The target is a DUF1330 domain-containing protein from an unclassified Bartonella.

Target sequence: MQDTSLIVENKLAYFVAEFWLNDLEPMQTYSSQVLATLIPFNGKLIVRNNQTVPLEGESLANAAIVILEFPSMQHAKNWYYSEAYQKIIPLRHKAGKTNAYLVEGLTLPSS

Starting binder sequence: SFEEFLRYLENYREYFKDFTEEELRLLYQAKEKKDYVLFAKMVTLKQNDLEAFEKVIAEVKASQ

Here is the predicted structure of the unmutated complex.
């Protein structure tokens, strides 16, 4: 698998989510528990905000935005599919409509 | 290492400020064993249900 070493770079990964919430109680419970699930995977909460400044498009107005940062796409996938996180996903789905996706960031500078 | 784990937890000081060193070592052990359900349970219960937290801690210690 090292034949693609130009692709195997030290890239962060981001979980990006948009929430249109109808029921804040399940979301508060989810929010109180989600941190506990991501810490073993070295995840960091870098954005959580329900106030956005709309610029273009229609669909993101009034969405709450969450961005989590992970050391790699593999860390992010391991967290998302972990038993610990999967146990709390129903709370997020019960709270309202959500969109979520993973995306790689740019190549990190060497430390 | 446990020291690196503690340094990382400084990013989340509000959630871990009331953990004792013994409890933090139990968290670290859960992480090292990849028992992420137990890890999340301990963190969540410490914040939300101290009686249940203490029962879980006692069970973990007994299983060592």
């Amino acid at each position: 698998m090292q034949d693609t070493s130009l692709i195997v770079e030290n890239k962060l990964a981001y979980f990006v989510a948009e929430f249109w919430l109808n029921d804040l109680e399940p979301m508060q419970t989810y929010s109180s528990q989600v941190l506990a699930t991501l810490i073993p995977f070295n995840g960091k909460l870098i954005v959580r905000n329900n106030q956005t400044v709309p610029l273009e498009g229609e669909s993101l107005a009034n969405a709450a935005i969450v961005i989590l940062e992970f050391p790699s796409m593999q860390h992010a996938k391991n967290w998302y599919y972990s038993e610990a996180y999967q146990k709390i996903i129903p709370l997020r789905h019960k709270a309202g409509k959500t969109n979520a996706y993973l995306v790689e960031g740019l190549t990190l500078p060497s430390s | 290492s446990f020291e690196e784990f503690l340094r990382y937890l400084e990013n989340y000081r509000e959630y871990f400020k009331d953990f004792t060193e013994e409890e933090l070592r139990l968290l670290y052990q859960a992480k090292e064993k990849k028992d992420y359900v137990l890890f999340a349970k301990m963190v969540t219960l410490k914040q939300n249900d101290l009686e249940a937290f203490e029962k879980v801690i006692a069970e973990v210690k007994a299983s060592q």

All structures and binding outcomes described here are computed predictions, with none measured in the laboratory.

## Trial 1: F16Q

We begin with F16Q, which is predicted to bind much worse than the starting design. F16 sits in the binder's second helix and rests its ring against the target's I39. With glutamine there, the binder can no longer be placed reliably on the target. The likely reason is that a polar amide makes a poor cover for a hydrocarbon side chain. The starting design remains the parent sequence, the best so far and the one we edit next.

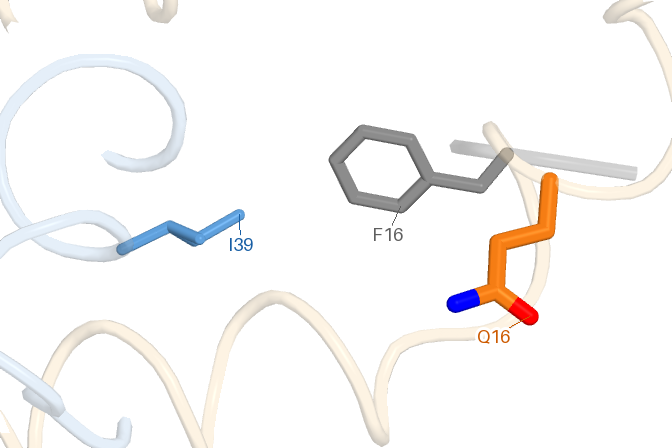
F16Q beside target I39, with the variant laid onto the earlier design's pose; the old side chain is gray, the new one orange and the target's residues blue. Only one of the repeated predictions is pictured each time, with dashes for its possible hydrogen bonds; only those that persist from model to model count as bonds in the text.

## Trial 2: Y8F/A40T

With Y8F/A40T, predicted binding is essentially unchanged. In the first helix, Y8 lies against target I39, N42 and K44 and hydrogen bonds to the backbone of G43. Phenylalanine keeps the packing but has no hydroxyl for the bond. In the fourth helix, threonine meets target A36 and T37 just as alanine does. The lost bond may be worth little, although the two edits could also offset each other. Neither is kept.

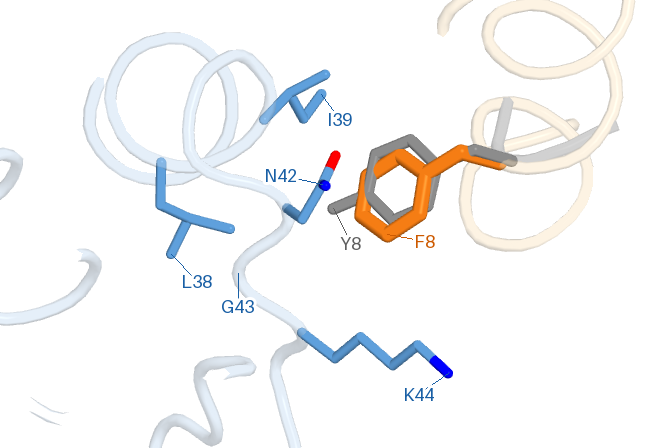
Y8F with target L38, I39, N42, G43 and K44.

## Trial 3: Y8M

Y8M on its own is predicted to bind better. Methionine stays in contact with target I39 and N42, while giving up both the contact with K44 and the hydrogen bond to G43. So the contacts alone don't explain the gain. Perhaps a slender, flexible side chain settles against this target loop more easily than a rigid ring. M8 enters the parent sequence.

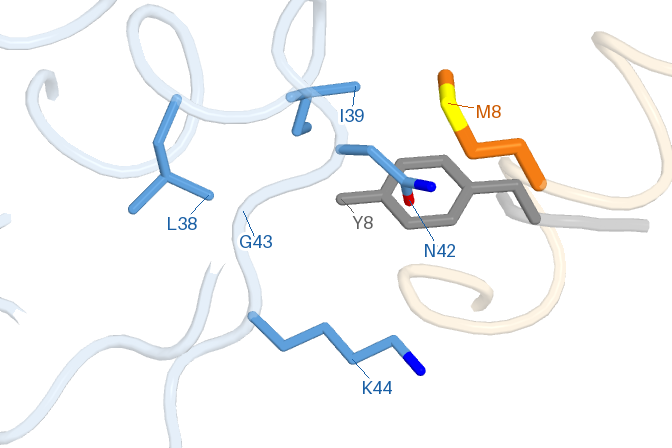
Y8M with target L38, I39, N42, G43 and K44.

## Trial 4: Y15R/Y36W/V37F

Predicted affinity falls sharply with Y15R/Y36W/V37F. In the parent sequence, Y15 leans on target L35, Y36 covers target P40 and F41, and V37 fits against a target helix at E83, A84 and K87. The variant has no dependable binding geometry. It brings a charge toward a leucine and enlarges neighboring side chains on the binder's fourth helix. Any of these could be responsible, and all are dropped.

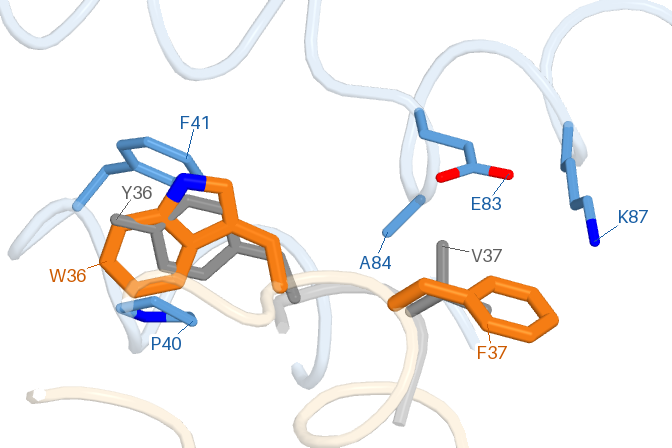
Y36W and V37F with target P40, F41, E83, A84 and K87.

## Trial 5: A40M/T44A

A40M/T44A is computed to be strongly unfavorable. The binder's A40 sits against target A36 and T37, and one helical turn along, its T44 touches target Q33. After the edits, the prediction cannot settle on a bound arrangement. Alanine lets helices approach closely, so methionine may be forcing them apart, but shortening the threonine could contribute too. The parent sequence stands.

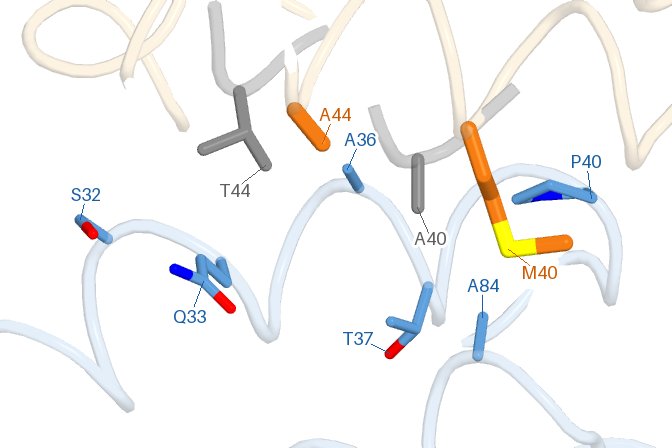
A40M and T44A with target S32, Q33, A36, T37, P40 and A84.

## Trial 6: K31Y/N48Q

For K31Y/N48Q, predicted binding is improved. In the binder's third helix, tyrosine takes over the lysine's contact with target P40, and aromatic rings are often good partners for proline. In the fourth helix, N48 only grazes target S32, whereas glutamine, longer by a methylene, hydrogen bonds to both its side chain and its backbone. Elsewhere, binder N11 now meets target K44, and binder Y12 rests against target G43. Both edits make chemical sense, though we cannot divide the credit, and both are carried forward.

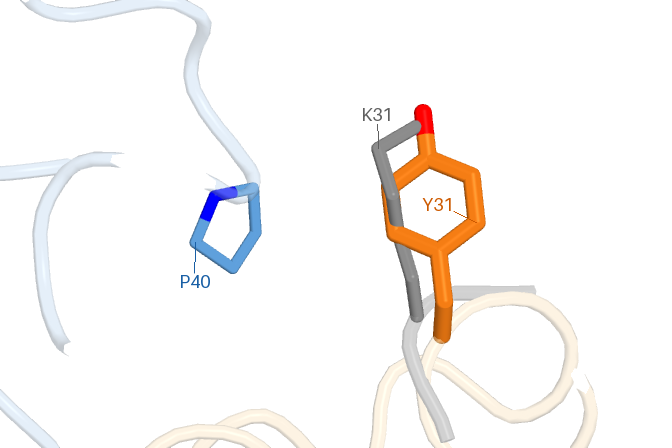
K31Y beside target P40.

## Trial 7: F39V/Q48S

F39V/Q48S is expected to reduce affinity greatly. The binder's F39, in the fourth helix, spans target I39 and P40, while Q48 holds the hydrogen bonds to target S32. The variant yields no trustworthy complex. Both replacements are shorter, so valine may leave a hydrophobic gap and serine may fall short of its partner. We keep F39 and Q48.

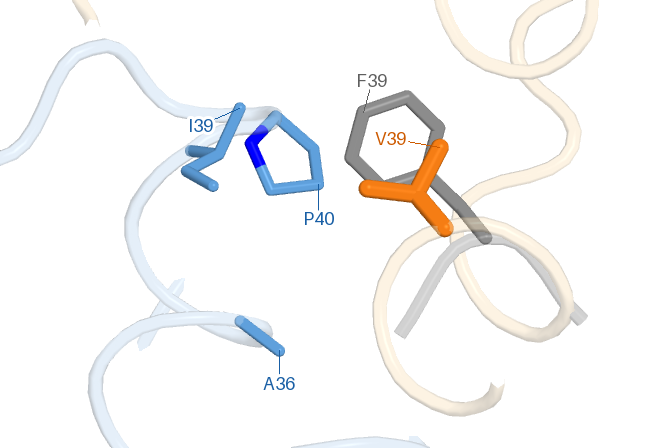
F39V with target A36, I39 and P40.

## Trial 8: Y12I/Y36S/V37H

The next variant, Y12I/Y36S/V37H, is predicted to bind far worse. Y12, in the loop after the binder's first helix, touches target I39 and G43 and hydrogen bonds to the G43 backbone. Isoleucine's side chain cannot form that bond. Serine removes the ring that covers target P40 and F41, and histidine puts a larger, polar group where valine meets target E83, A84 and K87. The binder's placement becomes uncertain, no single edit can be blamed, and none is retained.

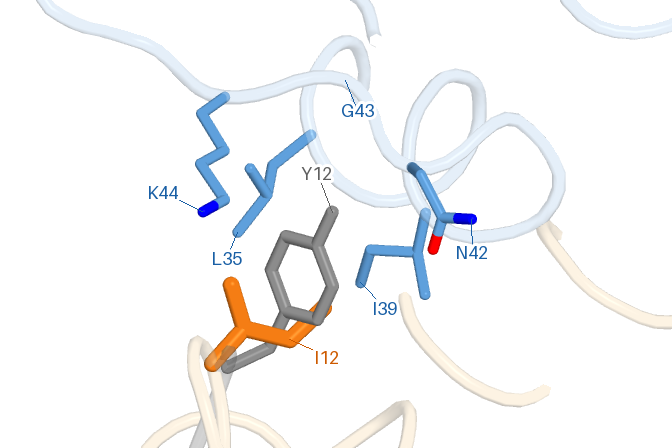
Y12I with target L35, I39, N42, G43 and K44, the variant laid onto the earlier design's pose.

## Trial 9: Y12Q

With Y12Q alone, predicted affinity falls. Glutamine still reaches target I39 and still hydrogen bonds to the backbone of G43, but it loses the tyrosine's packing against that glycine. A hydrogen bond by itself therefore seems insufficient here. Glycine leaves the backbone exposed, and a broad ring probably covers it better than a narrow chain. Y12 stays.

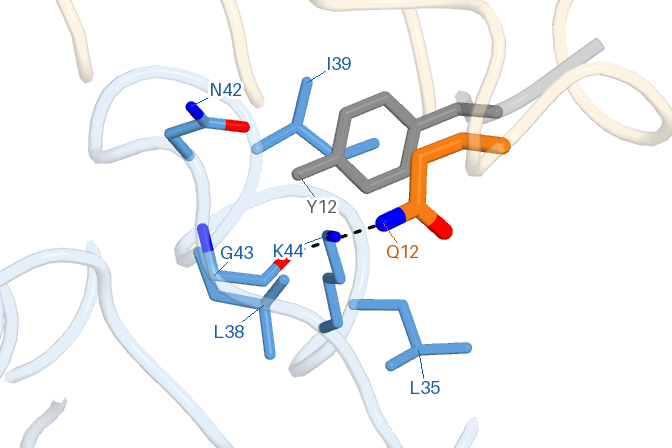
Y12Q with target L35, L38, I39, N42, G43 and K44.

## Trial 10: L9E

L9E is computed to be unfavorable. L9, in the binder's first helix, only brushes target I39, and glutamate makes no lasting contact with the target at all. The contact between binder N11 and target K44 disappears as well. The leucine may help position this end of the helix, or a charge may be unwelcome so near the hydrophobic contacts. The edit is discarded.

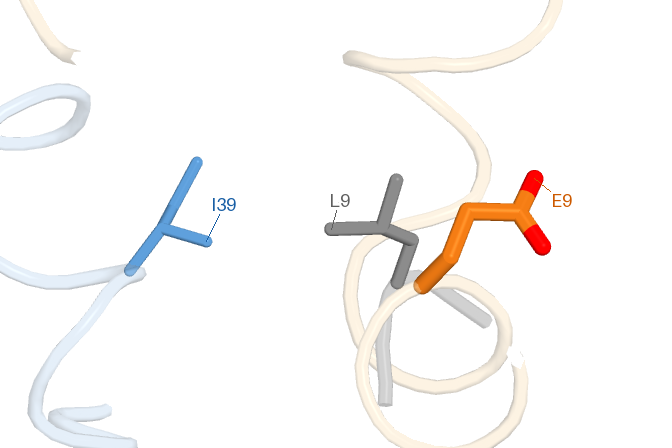
L9E near target I39.

## Trial 11: Y12M/Y36W/V43K

Predicted binding is greatly reduced by Y12M/Y36W/V43K, and no convincing bound structure emerges. Methionine gives up the tyrosine's ring and its hydrogen bond to target G43. Tryptophan adds bulk over target P40 and F41. Lysine replaces the binder's V43, which lies against target A36, a residue that can do nothing to compensate a charge. Y36W also appears in trial 4, but again in company, so its own effect remains unknown. The parent sequence is unchanged.

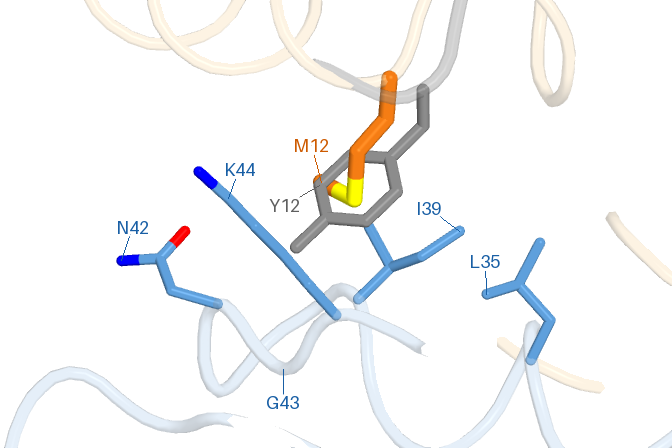
Y12M with target L35, I39, N42, G43 and K44, the variant laid onto the earlier design's pose.

## Trial 12: A40V

A40V is predicted to bind worse. Valine touches target A36 and T37 as alanine does, but farther away, binder N11 loses target K44 and binder Y12 no longer lies against target G43. This suggests that extra bulk shifts the binder a little. The similarly sized threonine shows no net cost in trial 2, but it comes with Y8F and on an earlier parent sequence, so that comparison is loose. We keep alanine.

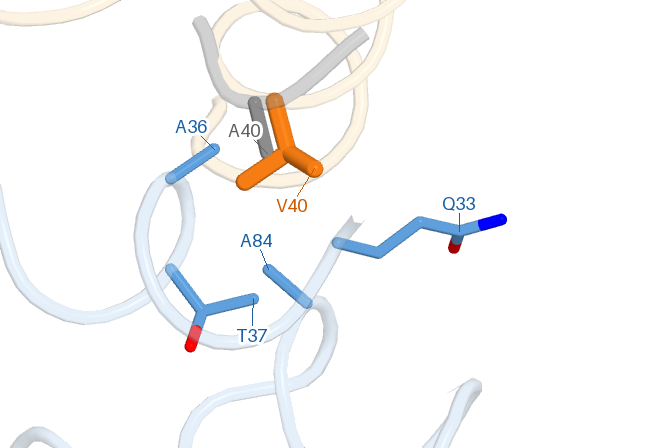
A40V with target Q33, A36, T37 and A84.

## Trial 13: F39Y/V43A

Under F39Y/V43A, predicted affinity drops steeply. In the parent sequence, F39 contacts target I39 and P40, and V43 contacts target A36. The variant's position on the target is left unresolved. Tyrosine may bury a hydroxyl without a partner, and alanine may leave empty space against the target helix. Even chemically modest edits can evidently be costly here when combined, and neither goes forward.

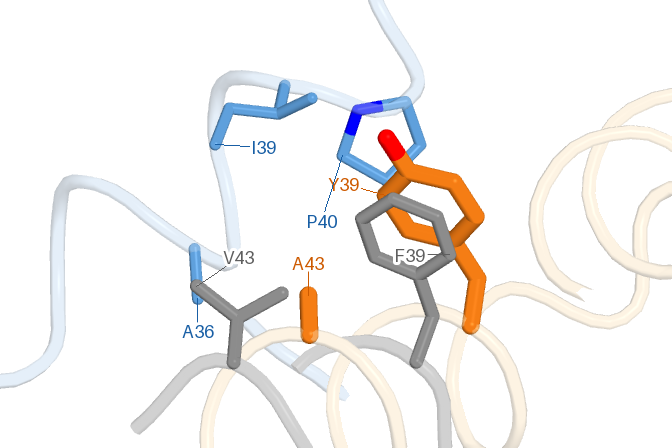
F39Y and V43A with target A36, I39 and P40.

## Trial 14: Y15D/Y36L/A40W

Y15D/Y36L/A40W is expected to reduce affinity severely. Aspartate puts a charge where tyrosine meets target L35, and leucine replaces the ring over target P40 and F41. Tryptophan brings the largest side chain to the alanine's place against target A36 and T37. No reliable complex is predicted. Given the result with valine, crowding at binder position 40 is a reasonable suspect, though this trial does not isolate it. All the edits are set aside.

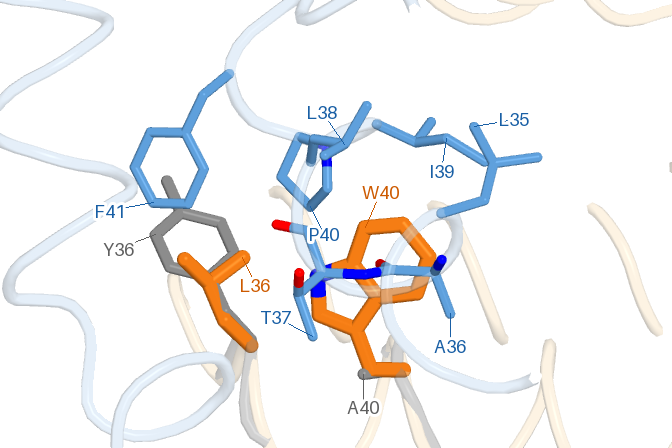
A40W and Y36L with target L35, A36, T37, L38, I39, P40 and F41, the variant laid onto the earlier design's pose.

## Trial 15: Y15V/D18N/Q47A

Predicted affinity rises with Y15V/D18N/Q47A. In the binder's second helix, Y15 lies against target L35, whereas valine only skims L35 and I39. Binder positions 18, in a loop, and 47, in the fourth helix, have no persistent target contact before or after. These contacts offer no clear explanation. Valine may ease crowding while staying nonpolar, alanine may steady its helix, or removing the aspartate's charge may help. The edits join the parent sequence together.

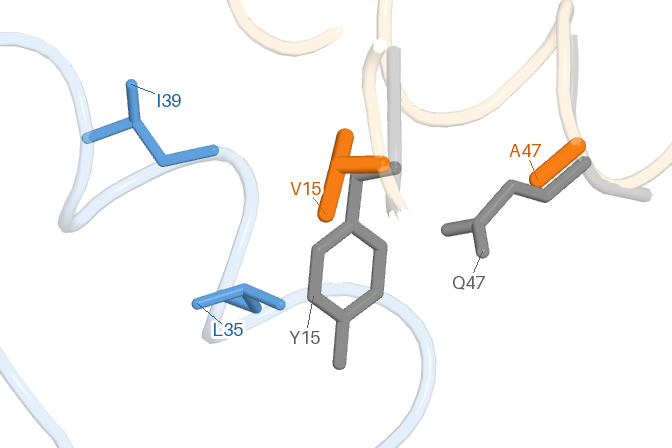
Y15V and Q47A, with target L35 and I39.

## Trial 16: V15Y/A47Q/Q48K

V15Y/A47Q/Q48K is predicted to bind much worse. Tyrosine regains its contact with target L35, and Q47 again makes no steady contact. Lysine at binder position 48 loses the glutamine's hydrogen bonds and only grazes target S32. The reversions may surrender the previous gain, but they restore residues that earlier parent sequences tolerate, so suspicion falls on Q48K for the further loss. An amide can both donate and accept hydrogen bonds, while lysine can only donate. We do not adopt this variant.

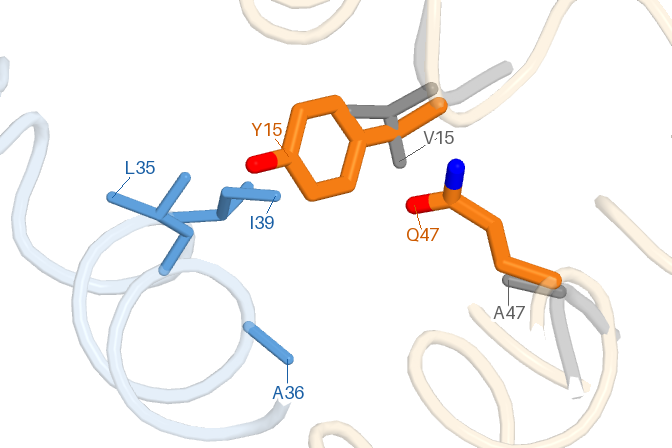
V15Y and A47Q, with target L35, A36 and I39.

## Trial 17: Y12F

With Y12F, predicted binding is reduced. In the current parent sequence, Y12 lies against target L35, I39 and G43 and hydrogen bonds to N42 and the G43 backbone. Phenylalanine keeps that packing and touches N42, but the hydrogen bonds are gone. Compare this with Y12Q, which keeps a bond and loses packing. Together they suggest that this position needs both the ring and the hydroxyl, and tyrosine is retained.

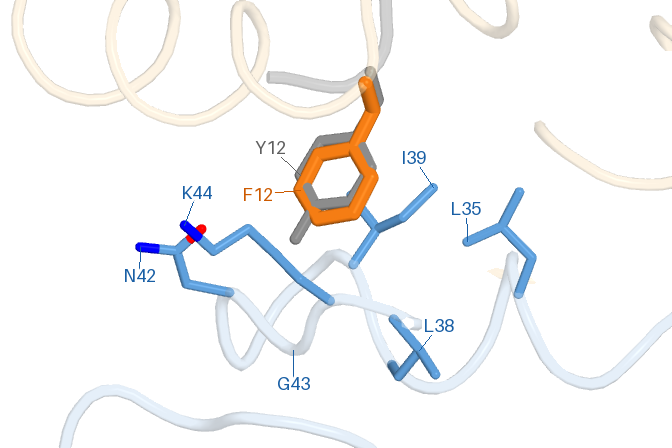
Y12F with target L35, L38, I39, N42, G43 and K44.

## The resulting design

The best design overall comes from trial 15 and carries Y8M/Y15V/D18N/K31Y/Q47A/N48Q. It is predicted to bind far better than the starting design, and its interface is modelled with confidence.

Final binder sequence: SFEEFLRMLENYREVFKNFTEEELRLLYQAYEKKDYVLFAKMVTLKAQDLEAFEKVIAEVKASQ

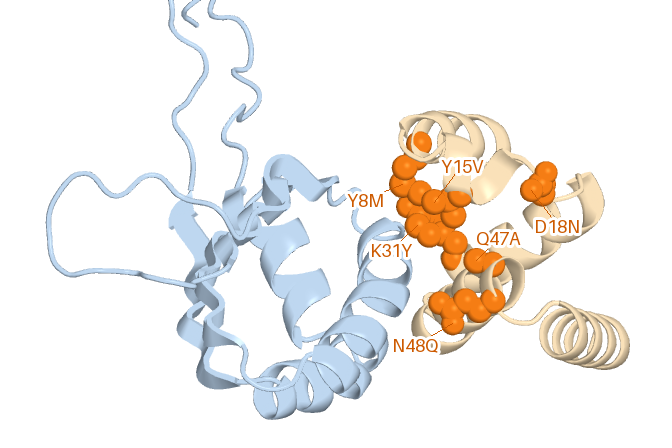
The whole final complex, with the target pale blue, the binder pale orange and the side chains that differ from the start as orange spheres.

## What this target wants

The predictions favor hydrophobic and aromatic cover around the target's I39, P40 and F41. On the binder, F16 and F39 meet the isoleucine, Y31, Y36 and F39 surround the proline, and Y36 also reaches the phenylalanine. Of these positions, only 16 is tested alone, so the case for the others rests on combined edits.

Along the target's helices, they favor compact side chains: binder A40 against target A36 and T37, binder V43 against target A36, and binder V37 against target E83, A84 and K87.

At the edges, they favor well-placed hydrogen bonds, with binder Y12 engaging target N42 and G43, and binder Q48 reaching target S32. Methionine is preferred to tyrosine at binder position 8, and valine suits position 15, at least alongside N18 and A47.

The predictions argue against a polar replacement for binder F16, a charge in place of L9, and removing either the ring or the hydroxyl of Y12. Extra bulk at binder position 40 is best avoided too, as, more tentatively, are charges at 15 and 43 and replacements for the glutamine at 48.